# Varying a minibinder against an actinomycete response regulator

The target was a response regulator transcription factor from Actinomycetes, possibly represented by a single domain.

Target sequence: MLLTVRSEEDLDRLAALCCLRPRPLVVALPSADDASLGVRAMRAGARSVVAREASVSALQRTVSATLAGEAVMPADVADLLVAGRAPRGSAPSAEQILWLRRLSDGWTMTRLALETGYSERAMYRLLRAFYQNIGVSTRLEAIMLAHDKGWFES

Its binding site comprised a strand, the flanking helices and nearby loops, with both hydrophobic and charged side chains.

Starting minibinder, 94 residues: SKSLFEDFAEDVIKKYGMEELPVEALESFPPEVRKSFEQFREIMGEGAEVSLAKAGDLYLLVIIKKDGDHTVDLLLLFNAKTGQMVIIVEVRPN

The predicted pose of the binder on its target:
Amino acid sequence: MLLTVRSEEDLDRLAALCCLRPRPLVVALPSADDASLGVRAMRAGARSVVAREASVSALQRTVSATLAGEAVMPADVADLLVAGRAPRGSAPSAEQILWLRRLSDGWTMTRLALETGYSERAMYRLLRAFYQNIGVSTRLEAIMLAHDKGWFES
Amino acid sequence: SKSLFEDFAEDVIKKYGMEELPVEALESFPPEVRKSFEQFREIMGEGAEVSLAKAGDLYLLVIIKKDGDHTVDLLLLFNAKTGQMVIIVEVRPN
């Protein structure tokens, strides 16, 4: 709760810094355990992102690359940014939880697609985007995360 | 463990042999450096700790602001010869 409010203020400060002229080259240091903060920093105008758990050498290399005109970020931040989707940490919709429940119950992709009205191809793409949004890579990981988070509980 | 921000700031000061200066020295900095540093101080707001250092054409501003349960760290390195500046921003729990 408190972190959410302070995170908003810190992103506002970052955005204000990035609007100054001449525009500074900003390197943000978010925590590594939340790629969504890295995406939000990039959207606010940071040029590069380095996890604050990284080594001094990694930060030095990132600063040097940034000064040379490059943008450096962890791969999971880049993946989320390219997807153009909501930052990681958005609550799954009731529909997305239902998709996972059905797959956990042994539904085939064909059956799920028919039930939802999507093509199989669209259903695979929607699930892949959903997995990225919740920070997992596979169906099994998503189902395990759903159990761990209690998303299957009513 | 120690903040990556603190380790990097110490490394920059050592690497370039920077001379730490009182805040009043800002008035003697080149106009473009002074104007930029004052803008960043305004954005960070009142109640922040401010440190200055320089080595040749390189100018350093460090701002540390405690804001409730967390601290915002800002490091600005300004190269007056090239006009380039880089900022490192960190938010950490107290």
């Amino acid at each position: 709760m408190l972190l959410t409010v302070r995170s908003e203020e810190d992103l506002d400060r970052l955005a204000a810094l990035c609007c100054l002229r001449p525009r500074p080259l900003v390197v943000a240091l978010p925590s590594a355990d939340d790629a969504s903060l890295g995406v939000r920093a990039m959207r606010a105008g940071a040029r590069s992102v380095v996890a604050r758990e990284a080594s001094v050498s990694a930060l030095q290399r990132t600063v040097s690359a940034t000064l040379a005109g490059e943008a450096v970020m962890p791969a999971d931040v880049a993946d989320l940014l390219v997807a153009g989707r909501a930052p990681r940490g958005s609550a799954p919709s009731a529909e997305q939880i239902l998709w996972l429940r059905r797959l956990s119950d042994g539904w085939t992709m064909t059956r799920l697609a028919l039930e939802t009205g999507y093509s199989e191809r669209a259903m695979y793409r929607l699930l892949r985007a959903f997995y990225q949004n919740i920070g997992v890579s596979t169906r099994l990981e998503a189902i395990m995360l759903a159990h761990d988070k209690g998303w299957f509980e009513s | 463990s120690k903040s990556l921000f603190e380790d990097f700031a110490e490394d920059v000061i050592k690497k370039y042999g920077m001379e730490e200066l009182p805040v009043e020295a800002l008035e003697s900095f080149p106009p473009e450096v002074r104007k930029s540093f004052e803008q960043f101080r305004e954005i960070m707001g009142e109640g922040a700790e401010v440190s200055l250092a320089k080595a040749g054409d390189l100018y350093l501003l460090v701002i540390i602001k405690k804001d409730g349960d967390h601290t915002v760290d800002l490091l600005l390195l300004f190269n007056a010869k090239t006009g380039q500046m880089v900022i490192i921003v960190e938010v950490r729990p107290n």

All structures and binding outcomes were computed, and none was measured experimentally. Each trial altered the running best, initially the starting design.

## The binder's third and fifth strands

Trial 1 made the substitution D67T, and the predicted hold on the target was looser. Neither version of this third-strand position came with a reliable binding pose, so contacts could not explain the result. The starting design stayed.

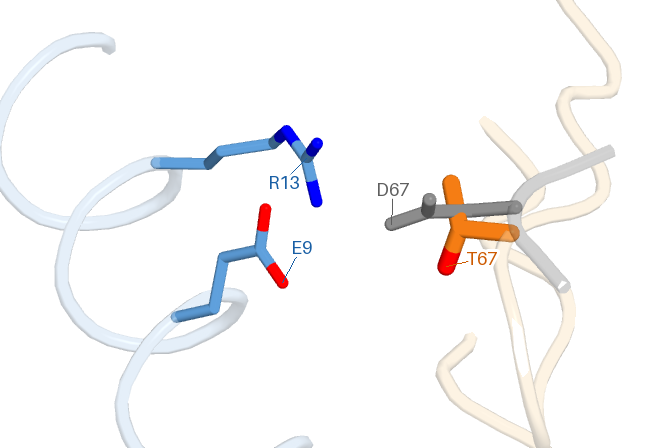
D67T near target E9 and R13, with the old side chain in gray, the new one in orange and target residues in blue. Each close-up shows one of several predicted models, with close polar atoms joined by dashes; only those that persist from model to model count as bonds in the text.

In trial 2, the V86I variant gained greatly in predicted affinity and became the running best. Where the binder's placement had been uncertain, its fifth strand now set I86 against target L25, V27, V63, T66 and L67. Isoleucine's extra carbon probably helped fill this largely hydrophobic pocket between strand and helix.

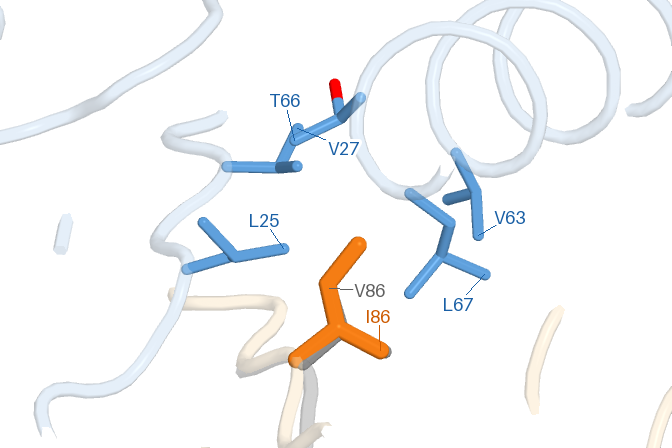
V86I with target L25, V27, V63, T66 and L67.

Swapped into the running best in trial 3, D11I/M85L impaired modeled binding and was dropped. In the binder's first helix, I11 touched target V56 and Q60 but lacked aspartate's hydrogen bond to Q60. On the fifth strand, L85 kept its backbone bond to target L25 and contact with P24, but lost P22. Packing on target A16, L17 and L20 also thinned. Either substitution could have been responsible.

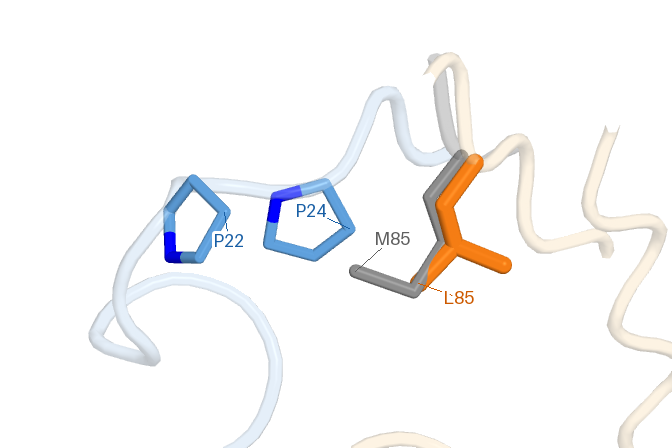
M85L with target P22 and P24.

Compared with the running best, the binder carrying G83W/V89I in trial 4 showed a loss of predicted affinity and was set aside. Binder W83 only grazed target P22, while I89 lost the backbone hydrogen bonds that valine had made with target V27 and L29. Such bonds paired the fifth strand with the target's strand, so disturbed pairing was a plausible cause, though neither substitution was tested alone.

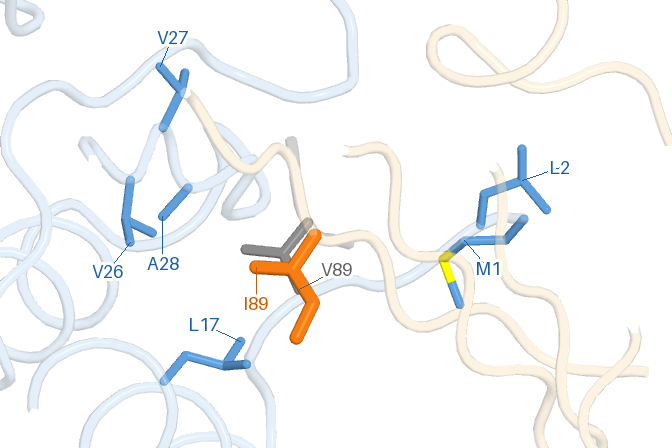
V89I with target residues including L17, V26, V27 and A28.

## The helices and sheet around the paired strands

With F40I swapped in for trial 5, the design ended up a far stronger predicted binder and became the running best. In the binder's third helix, I40 retained target L17 and L20 but gave up P24. Binder I87 gained contact with target L17, as did binder V72 with target R13. Removing the bulky ring may have let these neighbors settle against the target helix.

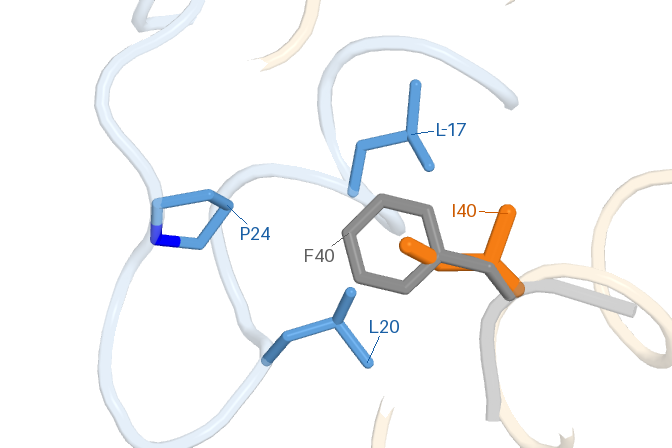
F40I with target L17, L20 and P24.

Trial 6 introduced F8R/V89M, and the modeled grip loosened, leaving the running best unchanged. Binder F8 had covered target L59, Q60 and V63, whereas R8 reached only L59, and its first-helix neighbor L4 lost target R52, A54 and V56. Binder M89 preserved strand pairing and added contacts with target D10 and L14. Placing a charge on a hydrophobic patch was a likely cost, although it was not isolated.

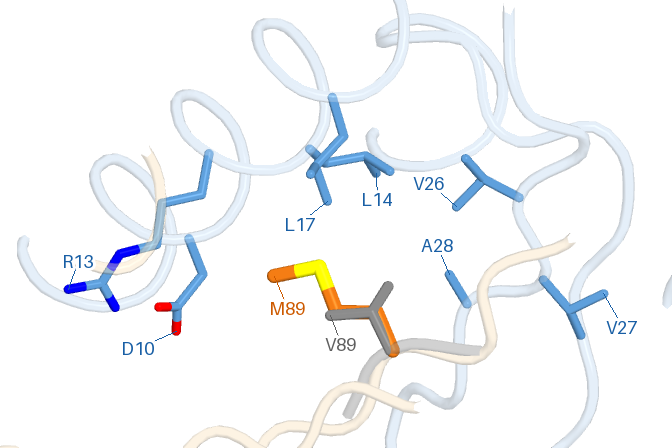
V89M with target residues including D10, L14 and V27.

The L76A/V89L variant of trial 7 gained predicted affinity and was carried forward. Binder L89 kept the backbone bonds and traded contact with target A28 for L14 and L17, suitably hydrophobic partners. Position 76, on the binder's fourth strand, had no persistent target contact before or after. Leucine's reach offered the more visible explanation, but an indirect contribution from alanine remained possible.

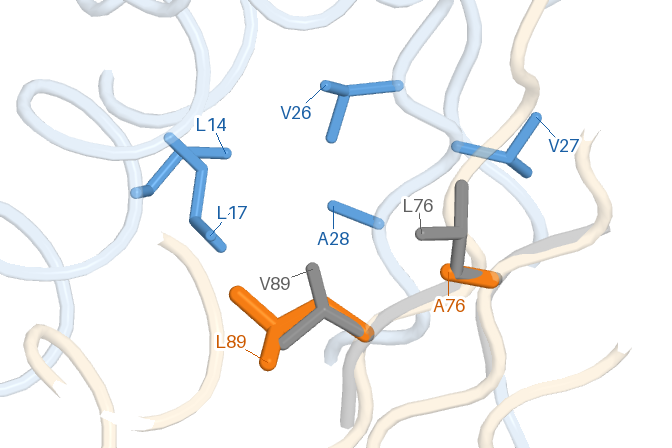
V89L and L76A with target L14, L17, V26, V27 and A28.

Introduced in trial 8, S51T did not appreciably alter computed binding and was not kept. Neither side chain at this second-strand position engaged the target consistently, which probably explained the tolerance.

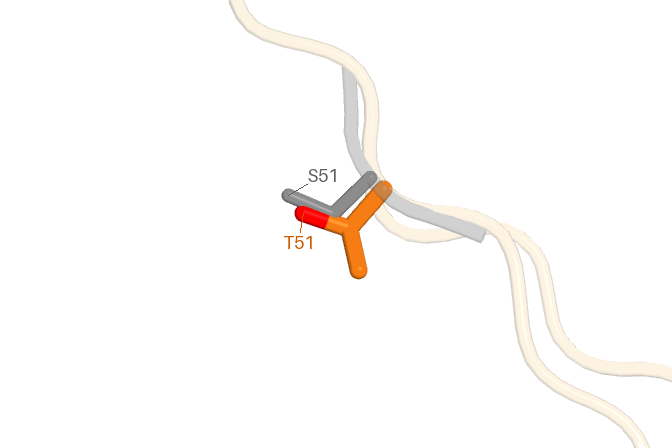
S51T, with no target residue near enough to draw.

Relative to the running best, the binder carrying I88V in trial 9 showed little change in predicted affinity. The shorter fifth-strand side chain kept target L29 but lost V27, suggesting that the latter contact was dispensable. Isoleucine stayed.

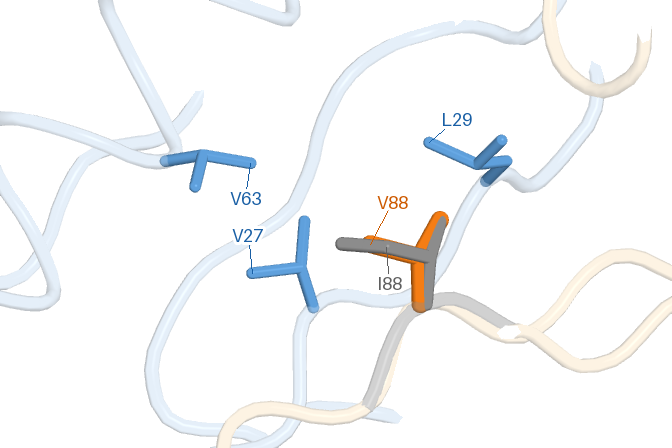
I88V with target V27, L29 and V63.

## The charged rim

With R92E in trial 10, the design was expected to bind much like the running best. At the far end of the binder's fifth strand, E92 replaced packing on target R52 with a salt bridge, and its backbone hydrogen-bonded to target D10. Binder I88 and L89, however, lost target V27 and L17, respectively. The gains and losses may have canceled, and arginine was retained.

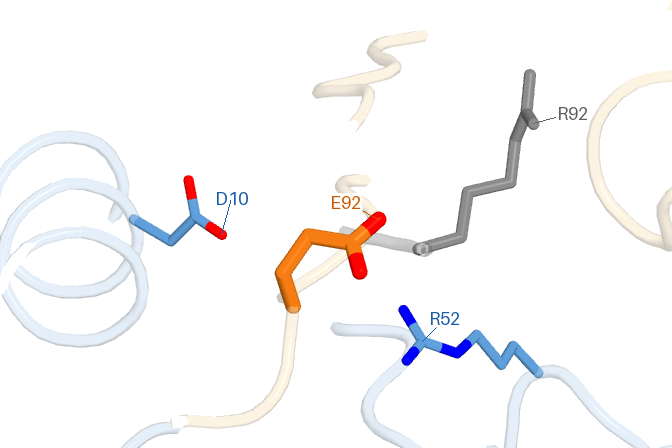
R92E with target D10 and R52, the old binder superimposed on the new pose.

The substitution in trial 11 was D67F, and the predicted hold was neither clearly tighter nor looser. Binder D67 had formed salt bridges with target R6 and R13 while lying near the like-charged E9, whereas phenylalanine merely brushed R13. Losing attraction and repulsion together may have evened out. Aspartate stayed.

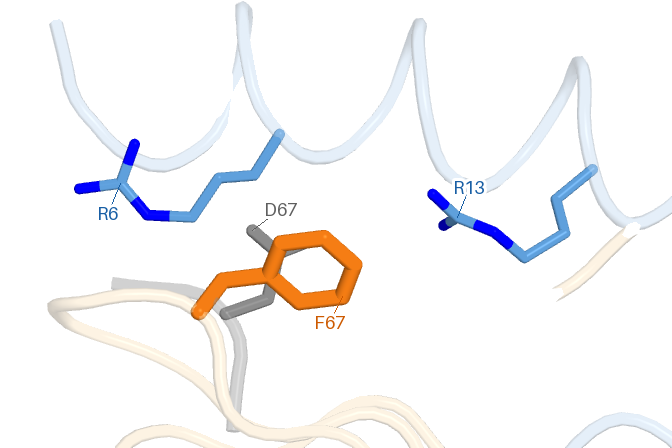
D67F with target R6 and R13.

## Along the fifth strand and its flanks

In trial 12, the I40L/I86L variant lost predicted affinity and was discarded. Binder L40 kept target L20 but not L17, and binder L86 kept target V63 and L67 but not L25, V27 or T66. Because leucine and isoleucine are isomers, shape seemed to matter beyond hydrophobicity, though the cost could not be assigned to either position.

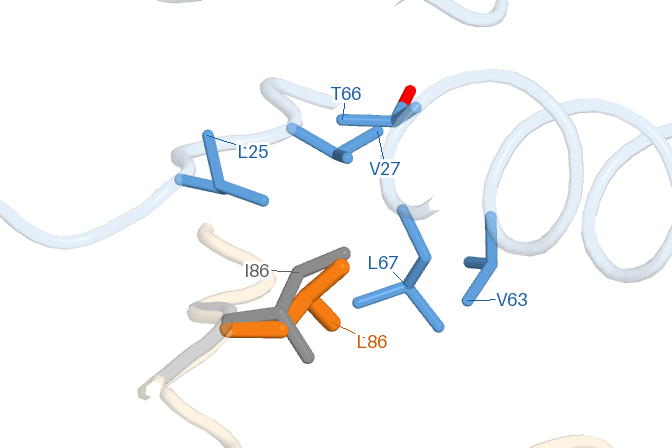
I86L with target L25, V27, V63, T66 and L67.

Placed in the running best for trial 13, I86Q impaired modeled binding and was rejected. Glutamine touched target L25 and hydrogen-bonded to the backbone of V63, but lost the rest of isoleucine's packing. The polar bond apparently could not compensate for a poorer hydrophobic fit.

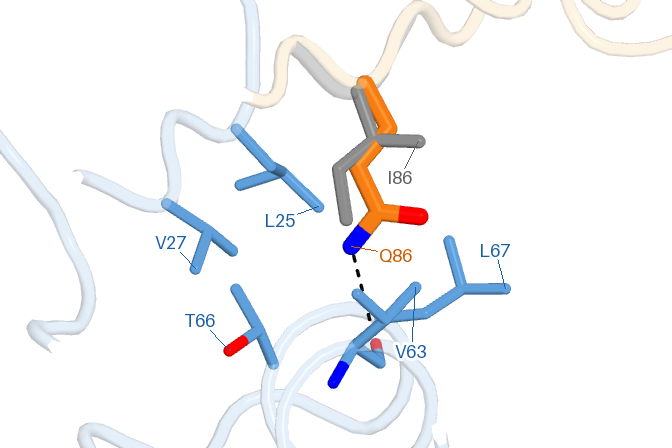
I86Q with target L25, V27, V63, T66 and L67.

Against the running best, the binder carrying I88F in trial 14 showed lower predicted affinity and was not kept. The ring retained target V27 and L29 and added L59 and V63, yet binder I86 lost its own contact with V63. The larger side chain may have gained its contacts by crowding a more important neighbor.

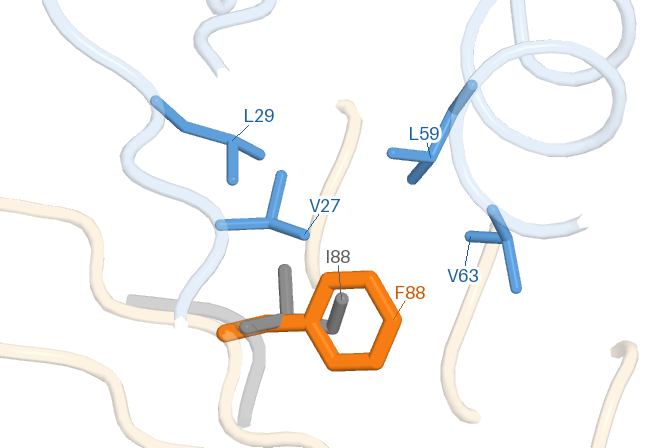
I88F with target V27, L29, L59 and V63.

With L89I/V91S swapped in for trial 15, the design ended up a stronger predicted binder and became the running best. Binder I89 exchanged target L14 and L17 for R13 and, unlike in trial 4, remained backbone-bonded to V27 and L29. Binder S91 kept valine's contacts with target D10 and R52 and added a hydrogen bond to D10. A hydroxyl plausibly suited that acidic neighbor, but the credit belonged to the pair.

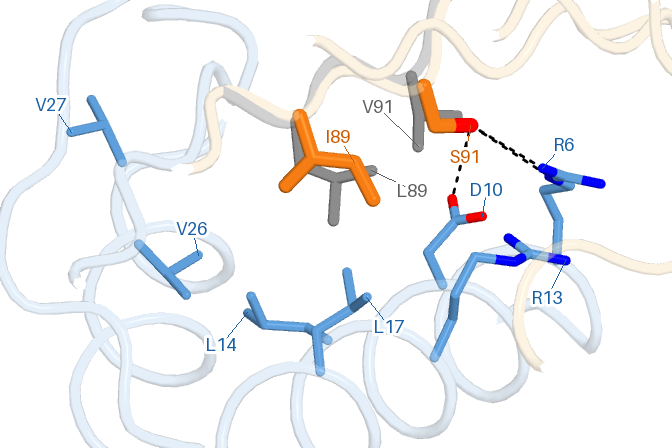
L89I and V91S with target residues including D10, R13, L14 and L17.

Trial 16 made the substitution D11R, and the computed hold stayed about the same. In the binder's first helix, a hydrogen bond to target Q60 gave way to packing on V56, suggesting that the bond was not essential. Aspartate remained.

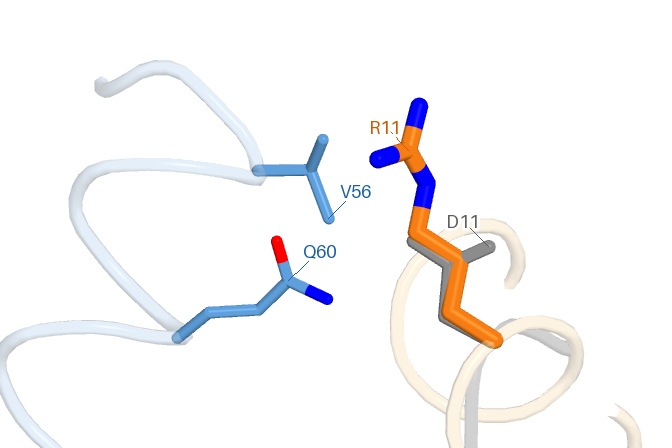
D11R with target V56 and Q60.

## The whole interface

The overall best came from trial 15. It carried F40I/L76A/V86I/V89I/V91S relative to the start and was predicted to bind far better, with a confidently modeled interface.

Final sequence: SKSLFEDFAEDVIKKYGMEELPVEALESFPPEVRKSFEQIREIMGEGAEVSLAKAGDLYLLVIIKKDGDHTVDLLALFNAKTGQMIIIIESRPN

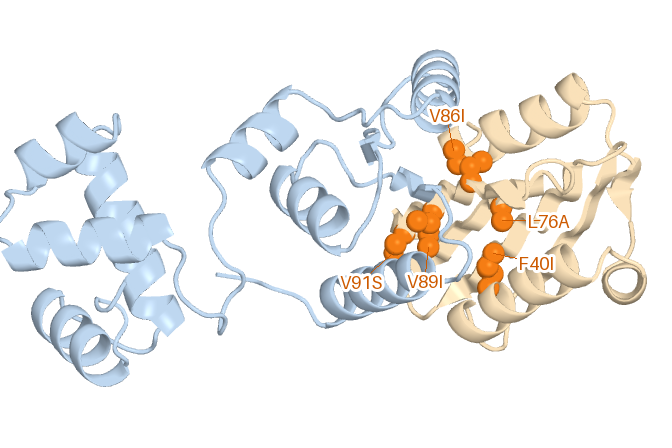
The final complex, with the target in pale blue, the binder in pale orange and side chains that differ from the start as orange spheres.

The predictions favored a binder strand paired through positions 85, 87 and 89 with the backbone of target L25, V27 and L29. The clearest side-chain preferences were isoleucine at binder position 86, between the target strand and V63, T66 and L67, and isoleucine at binder position 40, against target L17 and L20. On evidence from paired substitutions, they also favored binder F8 over target L59 and V63, a branched hydrophobic residue at 89, and a small hydrogen-bond donor at 91 beside target D10.

They disfavored valine or glutamine at binder position 86, phenylalanine at 40 or 88, leucine at both 40 and 86, and combinations that broke strand pairing or put a charge at 8. Charge changes at the rim of the established interface made little predicted difference, so well-fitted hydrophobic side chains around an intact strand pair appeared to matter most.